# Substitutions in a nanobody against a Bacteroidota response regulatory domain

The target was a response regulatory domain-containing protein from Bacteroidota.

Target sequence: MAHILVVEDNEIMQKLVAAILEREGHTVTVAPNGKEGLDLLSVPEPPYDLIIADIMMPYANGFEILNKVNKSEGRRIPVIIVSNLSNEQMVLEGFQLGAADYVTKPIMAGELLLRVKRLLNSH

Starting nanobody, numbered sequentially along the chain: EVQLVESGGGLVQPGRSLTLSCAASGFPLPNFAMGWYRQAPGKQRELVAAIAGPLTVEADSVKGRFTISRDNAKNSIYLQMNSLRPEDTALYYCAASDEDTDREYWGQGTQVTVSS

A model of the two together, with the target as the first chain:
Amino acid sequence: MAHILVVEDNEIMQKLVAAILEREGHTVTVAPNGKEGLDLLSVPEPPYDLIIADIMMPYANGFEILNKVNKSEGRRIPVIIVSNLSNEQMVLEGFQLGAADYVTKPIMAGELLLRVKRLLNSH
Amino acid sequence: EVQLVESGGGLVQPGRSLTLSCAASGFPLPNFAMGWYRQAPGKQRELVAAIAGPLTVEADSVKGRFTISRDNAKNSIYLQMNSLRPEDTALYYCAASDEDTDREYWGQGTQVTVSS
Repeated sequence: MAHILVVEDNEIMQKLVAAILEREGHTVTVAPNGKEGLDLLSVPEPPYDLIIADIMMPYANGFEILNKVNKSEGRRIPVIIVSNLSNEQMVLEGFQLGAADYVTKPIMAGELLLRVKRLLNSH
Repeated sequence: EVQLVESGGGLVQPGRSLTLSCAASGFPLPNFAMGWYRQAPGKQRELVAAIAGPLTVEADSVKGRFTISRDNAKNSIYLQMNSLRPEDTALYYCAASDEDTDREYWGQGTQVTVSS
């Protein structure tokens, strides 16, 4: 069981991703845009064990999340970026910025849960 | 051009069932997250059910009564509404979100009225 921050601006995807994670027993906080995601991370010890962020938010908001986590003085929270296959260059940039993994759209529940489990077990 | 056309609304008695359909044209369904929204008079629009690939979710307020499904061959999604109640009265909209561009598309809506 973990506390997962999901940063996603599409309400349909917010509900679908939250449902996947909650059915597995995780606690989910949804940030409906990159600004709210950054605000939630702007505390000394954010309570999240993992972040899932859509990289295709306006003005590359997923990259802003990655930068925030990488510059934090506290513990480093692993970040899964969510992307489509046509954004290969942006996925590579996300890994260069320190993303722990990625998930391609359309999101497959089994794949997402496997990657979440792997990252949570690596702590 | 992307178009969403809802059908299947109408006047029904409480406890009865309806099936809403949403036919999509101008894009292939597998690339889109889709959902059904409803808006009752004086209330905010709310997401009732969503589907993306094999994944579905229904809102708590309709869980166990409403089911979303997809037929890729007909490029359509459906909302099966069972055990209808007066509070389900609303204008029901089909919506699609392009996962690549985040563009949203909306139908014109189909009215469901549950009354004696």

All structures and outcomes here were computed rather than measured.

## Step 1

Introducing A to L at position 33, S to V at 97 and E to W at 99 greatly decreased the nanobody's predicted affinity. A33 in CDR1 had rested against target M13, while in CDR3, S97 had hydrogen-bonded to target N10 and E99 had lain along target K105. Valine lacks serine's hydroxyl, but the variant had no reliable pose, so the cause stayed open.

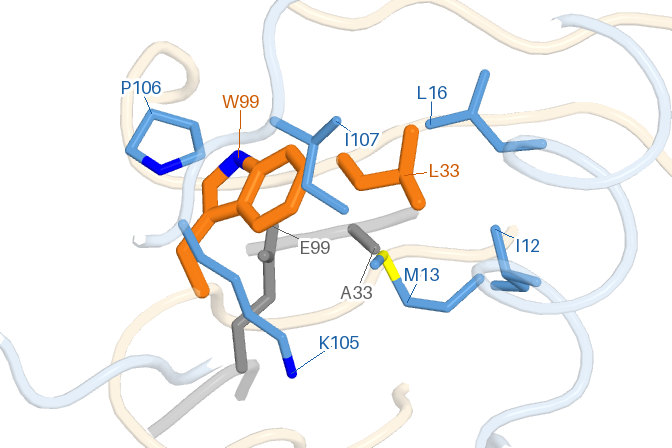
E to W at 99 and A to L at 33 near target M13 and K105, with old side chains gray, new ones orange and target residues blue. Here and below, any dashes link polar atoms that lie close in one sampled model; the description keeps to bonds found in a majority of the models.

## Step 2

S to Y at position 97 and E to Q at 99: a far better predicted binder, and the new template. Y97 traded serine's hydrogen bond for packing against target N10 and M13. Q99 still met target K105, added M13 and P106, and hydrogen-bonded to the I107 backbone, plausibly because an amide can donate where a carboxylate cannot.

The pose shifted. Binder D102 gained a salt bridge to target K105, while binder E104 and the T56 backbone gained hydrogen bonds to target N10 and R23, respectively. Binder A33, P54 and V57 lost packing against target M13, M108 and L16, respectively. Neither substitution could be credited alone.

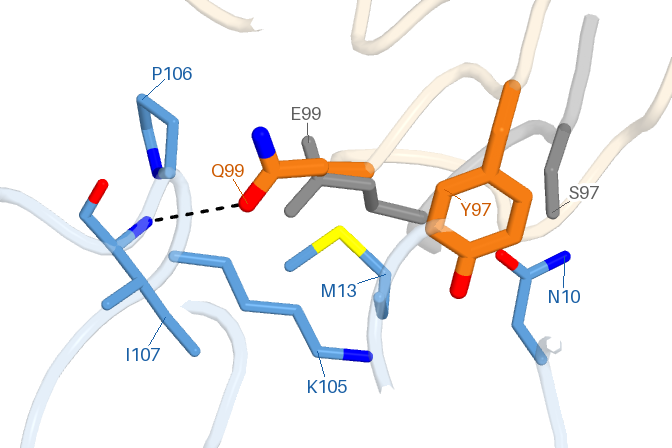
E to Q at 99 and S to Y at 97, with target N10, M13, K105, P106 and I107.

## Step 3

The variant with T to I at position 56 and Y to W at 97 was predicted to bind far worse than the template. It could not be placed confidently. T56 had bonded to target R23 through its backbone, which isoleucine retains, so the larger indole at 97 may have fitted poorly against target N10 and M13.

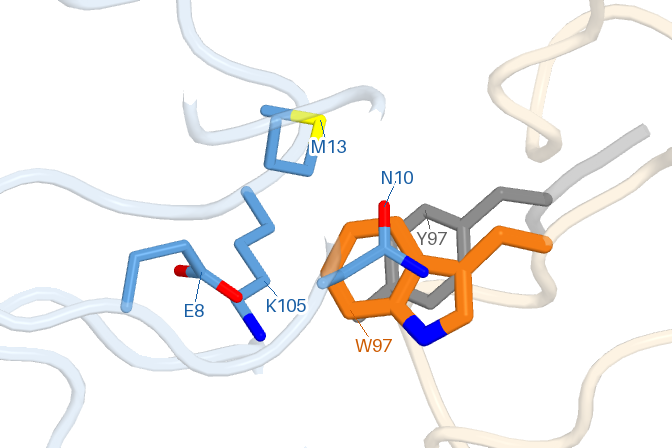
Y to W at 97 beside target N10 and M13.

## Step 4

The bottom line on M to W at position 34, A to Y at 50 and L to M at 55 was much poorer predicted binding. M34 had grazed target I12, A50 had contacted target L16, and L55 had covered target L16 and I20. No dependable pose emerged, perhaps because two new aromatics crowded the helix.

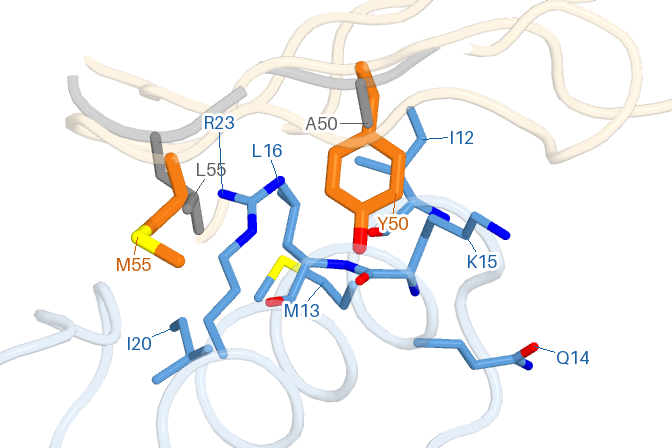
A to Y at 50 and L to M at 55, laid onto the template's pose near target L16 and I20.

## Step 5

Introducing G to I at position 35, I to F at 51 and E to H at 104 sharply decreased predicted affinity. G35 and I51 had only brushed target I12 and L16, respectively, and E104 had hydrogen-bonded to target N10. Added bulk could have disturbed the nanobody's own packing, but there was no trustworthy pose to inspect.

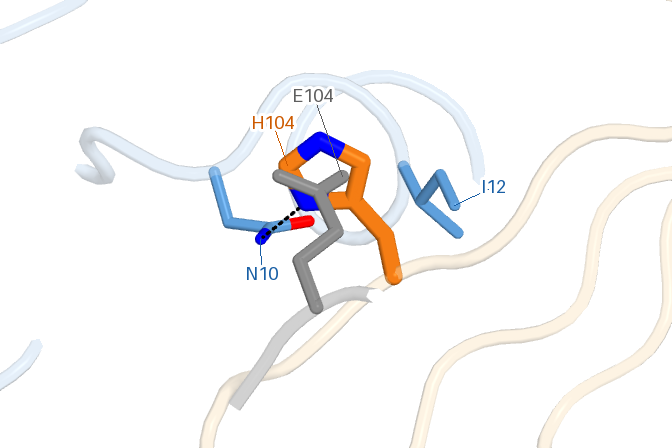
E to H at 104 beside target N10 and I12.

## Step 6

L to E at position 55, A to Q at 59 and Y to N at 97: a worse predicted binder. E55 kept target I20, reached A109 and formed a salt bridge with R23, but left L16, which binder V57 picked up. Position 59, previously grazing target K15, made no steady contact. N97 retained target N10 but lost M13, suggesting that the new charge pair did not repay the lost hydrophobic packing.

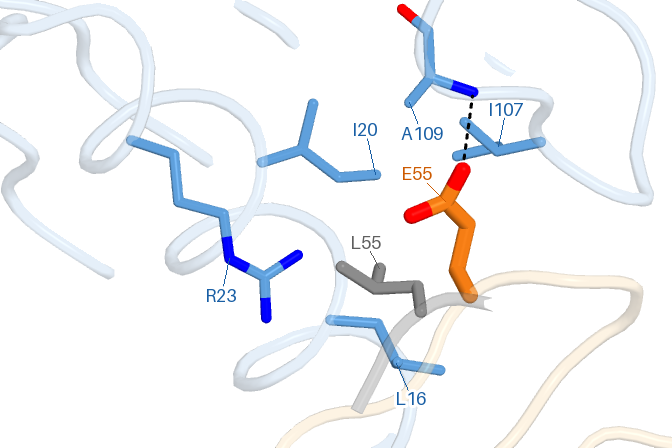
L to E at 55 among target L16, I20, R23 and A109.

## Step 7

Against the template, the variant with A to F at position 33, Y to S at 97 and D to Y at 102 was predicted to bind far worse. It docked differently. F33 met target L16, I20, M108 and A109, and S97 left target N10 and M13 for A109 and G110. Position 102 exchanged its salt bridge to target K105 for a hydrogen bond to E24 and packing around L113. These contacts apparently could not replace the earlier CDR3 arrangement.

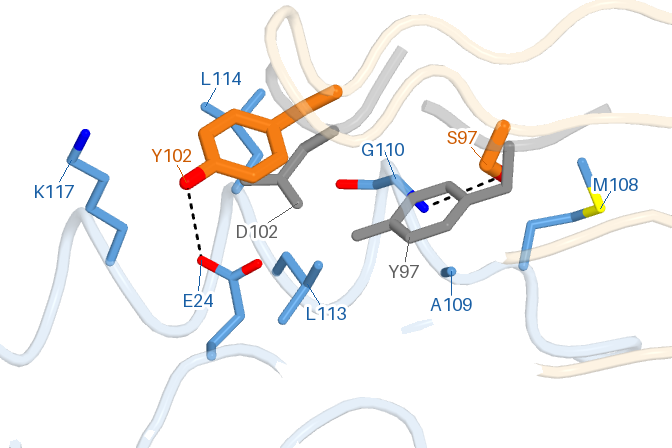
D to Y at 102 and Y to S at 97 near target E24, A109 and L113, with the template laid onto the variant's pose.

## Step 8

The upshot of L to Q at position 55, V to E at 57 and Q to Y at 99 was essentially unaffected predicted binding, so the template stayed. Q55 kept target L16 and I20 and bonded to the L16 backbone. E57 formed a salt bridge with target R23, which lost its bond to binder T56. Y99 preserved glutamine's packing but lost the bond to target I107, while its backbone bonded to target N84. Gains and losses may have cancelled.

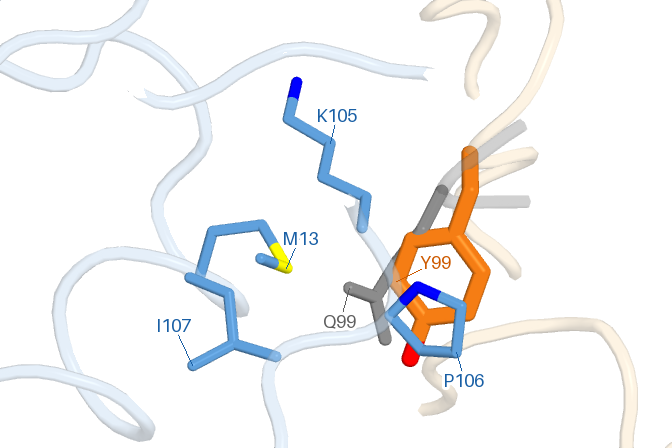
Q to Y at 99 with target M13, K105, P106 and I107.

## Step 9

Introducing G to M at position 35 and V to W at 57 greatly decreased predicted affinity. G35 had skimmed target I12, and V57 had sat against target K15 and A19. The variant found no convincing pose, possibly because one or both sites lacked room.

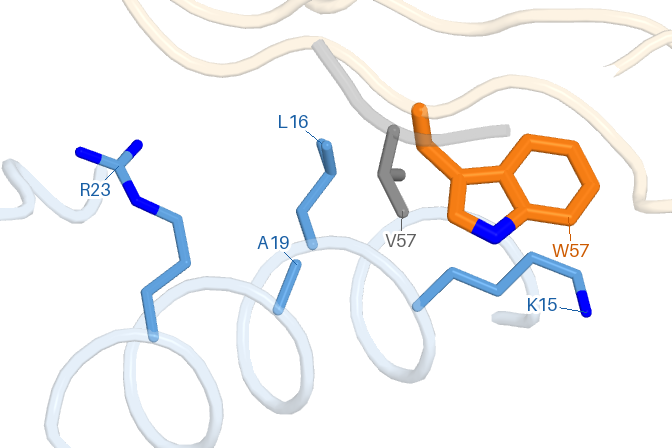
V to W at 57 near target K15 and A19.

## Step 10

A to R at position 33 and L to F at 55: a far worse predicted binder. A33 had lightly touched target I12, M13 and L16, a hydrophobic patch that would probably suit arginine poorly. Phenylalanine might also have spoiled leucine's fit against target L16 and I20, but the pose was too uncertain to tell.

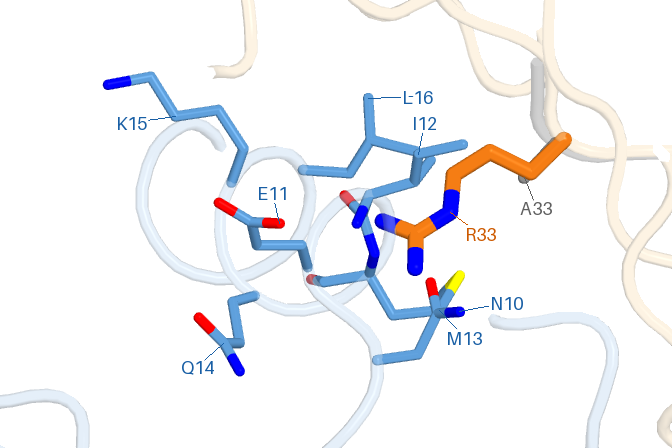
A to R at 33, laid onto the template's pose near target I12, M13 and L16.

## Step 11

The variant with T to S at position 56, V to T at 57 and D to L at 100 was judged about equivalent in predicted binding and was not kept. T57, shaped much like valine, still contacted target K15 and A19. Positions 56 and 100 held target R23 and N84, respectively, through backbone hydrogen bonds, which probably explained their tolerance.

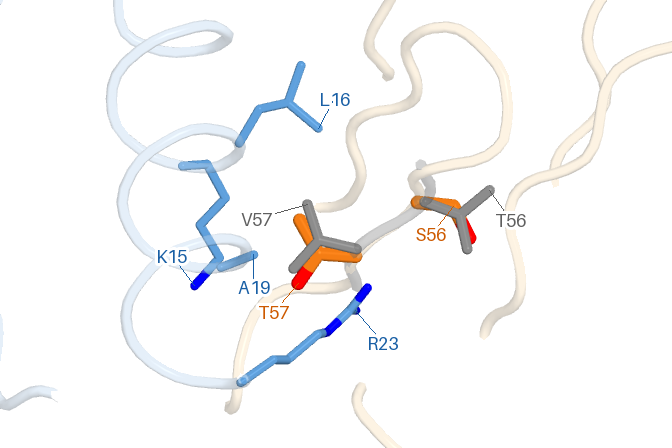
V to T at 57 and T to S at 56, with target K15, A19 and R23.

## Step 12

The bottom line on L to V at position 55, T to S at 56 and E to Q at 104 was improved predicted binding, and this became the template. The shorter V55 kept target I20 but released L16. S56 and Q104 preserved the hydrogen bonds to target R23 and N10, and framework Y37 gained one to target E11. The nanobody may have seated more comfortably, although no substitution was isolated as the cause.

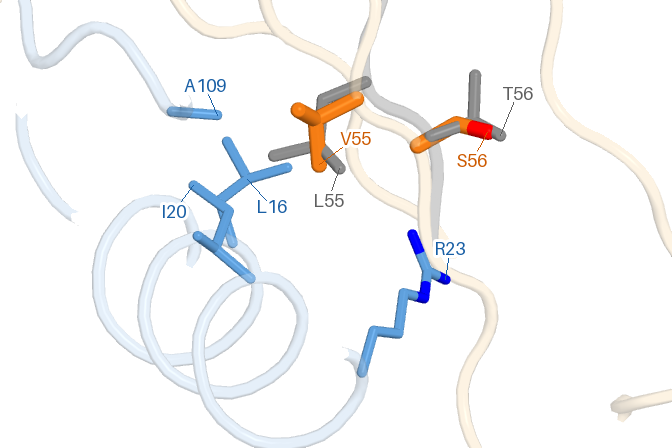
L to V at 55 and T to S at 56, with target L16, I20 and R23.

## Step 13

Introducing A to F at position 50, A to W at 52 and D to E at 100 steeply decreased predicted affinity. Both alanines had lain by target L16. F50 added target I12, and W52 reached across target M13, V17 and I107 to A109. However, the pose shifted: position 100 lost its bond to target N84, binder Y37 its bond to target E11, and binder L47 its packing against target E11 and I12. The aromatics seemed to lever the framework away.

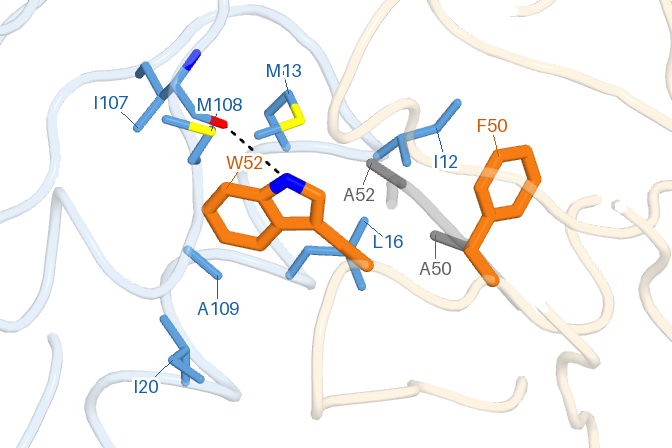
A to W at 52 and A to F at 50 among target I12, M13, L16 and I107.

## Step 14

M to L at position 34 and V to A at 57: no real change in predicted binding, and no new template. L34 grazed target I12 as methionine had. A57 kept target K15 but lost A19, perhaps offset by a new hydrogen bond from the binder's E58 backbone to target K15.

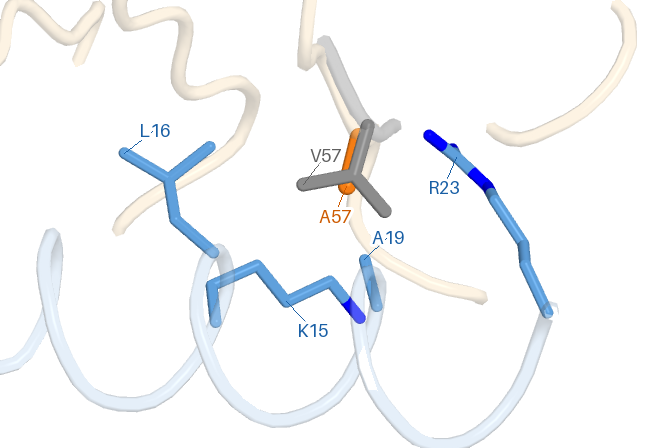
V to A at 57 beside target K15 and A19.

## Step 15

The variant with A to L at position 33 and S to D at 56 was predicted to bind far worse than the template. L33 turned light contact with target I12, M13 and L16 into packing, and D56 kept the backbone bond to target R23. The contacts did not explain the loss.

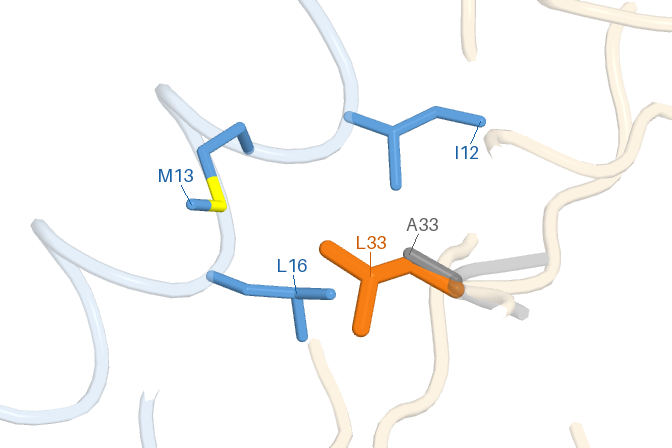
A to L at 33 with target I12, M13 and L16.

## Step 16

The upshot of N to D at position 31, V to A at 57 and D to L at 100 was essentially unaffected predicted binding, and none was kept. Position 31 made no steady contact either way. Target A19 was again released as the binder's E58 backbone bonded to target K15. L100 kept its backbone bond to target N84 and added packing against K105.

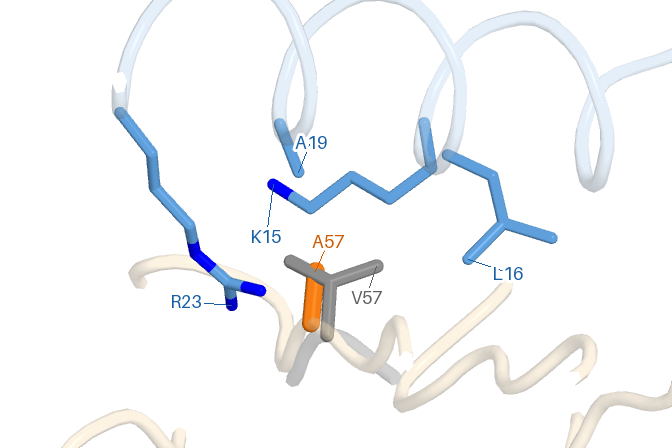
V to A at 57 near target K15, L16 and A19.

## Step 17

Introducing V to A at position 57 and D to S at 102 left predicted affinity about unchanged, and the template stood. A57 behaved as before. S102 gave up the salt bridge to target K105 but also removed a negative charge near target D54, so lost attraction and relieved repulsion may have balanced.

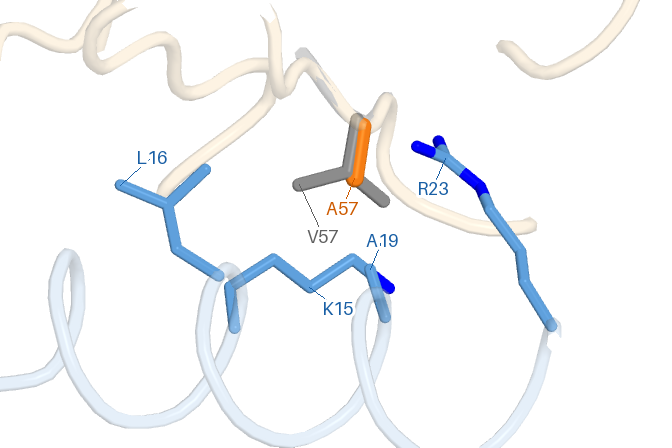
V to A at 57 with target K15, A19 and R23.

## Step 18

P to R at position 28, N to D at 31 and D to L at 100: no appreciable change in predicted binding, and none carried forward. Neither CDR1 position engaged the target steadily, before or after. L100 leaned against target K105, this time without the backbone bond to target N84.

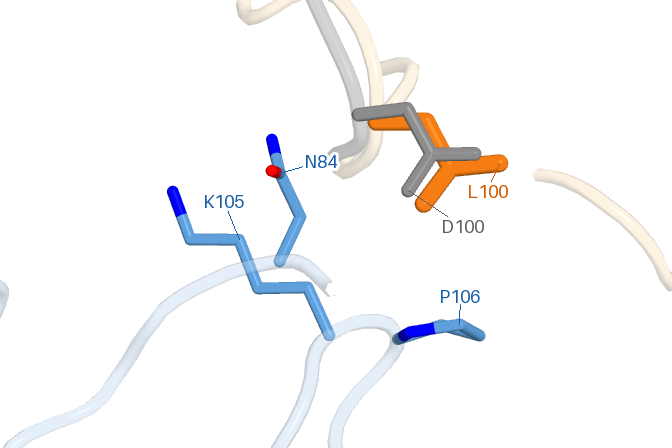
D to L at 100 near target N84, K105 and P106.

## What the predictions favored

The best design came from step 12 and was predicted to bind far better than the start. It carried L to V at position 55, T to S at 56, S to Y at 97, E to Q at 99 and E to Q at 104.

Final sequence: EVQLVESGGGLVQPGRSLTLSCAASGFPLPNFAMGWYRQAPGKQRELVAAIAGPVSVEADSVKGRFTISRDNAKNSIYLQMNSLRPEDTALYYCAAYDQDTDRQYWGQGTQVTVSS

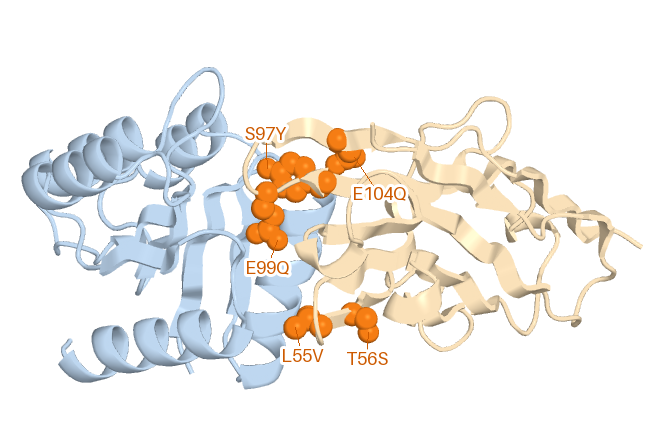
The final complex, with the target pale blue, the binder pale orange and side chains that differ from the start as orange spheres.

In CDR3, the predictions favored tyrosine at 97 against target N10 and M13, together with glutamine at 99 spanning target M13, K105 and P106 and bonding to the I107 backbone. A hydrogen-bonding side chain at 104 suited target N10. Along the target helix from E11 to R23, they favored framework Y37 and L47 with compact CDR2 residues: alanine at 50, valine at 55 and a backbone bond from serine at 56. Binder positions 28, 31, 100 and 102 tolerated some change, and 57 accepted alanine, threonine or glutamate.

The predictions disfavored variants that replaced Y97 or added bulk at binder positions 33, 35, 50 or 52, although these substitutions always came with others. Extra contacts were not worth having when they came with displacement of the framework or of the established CDR3 contacts.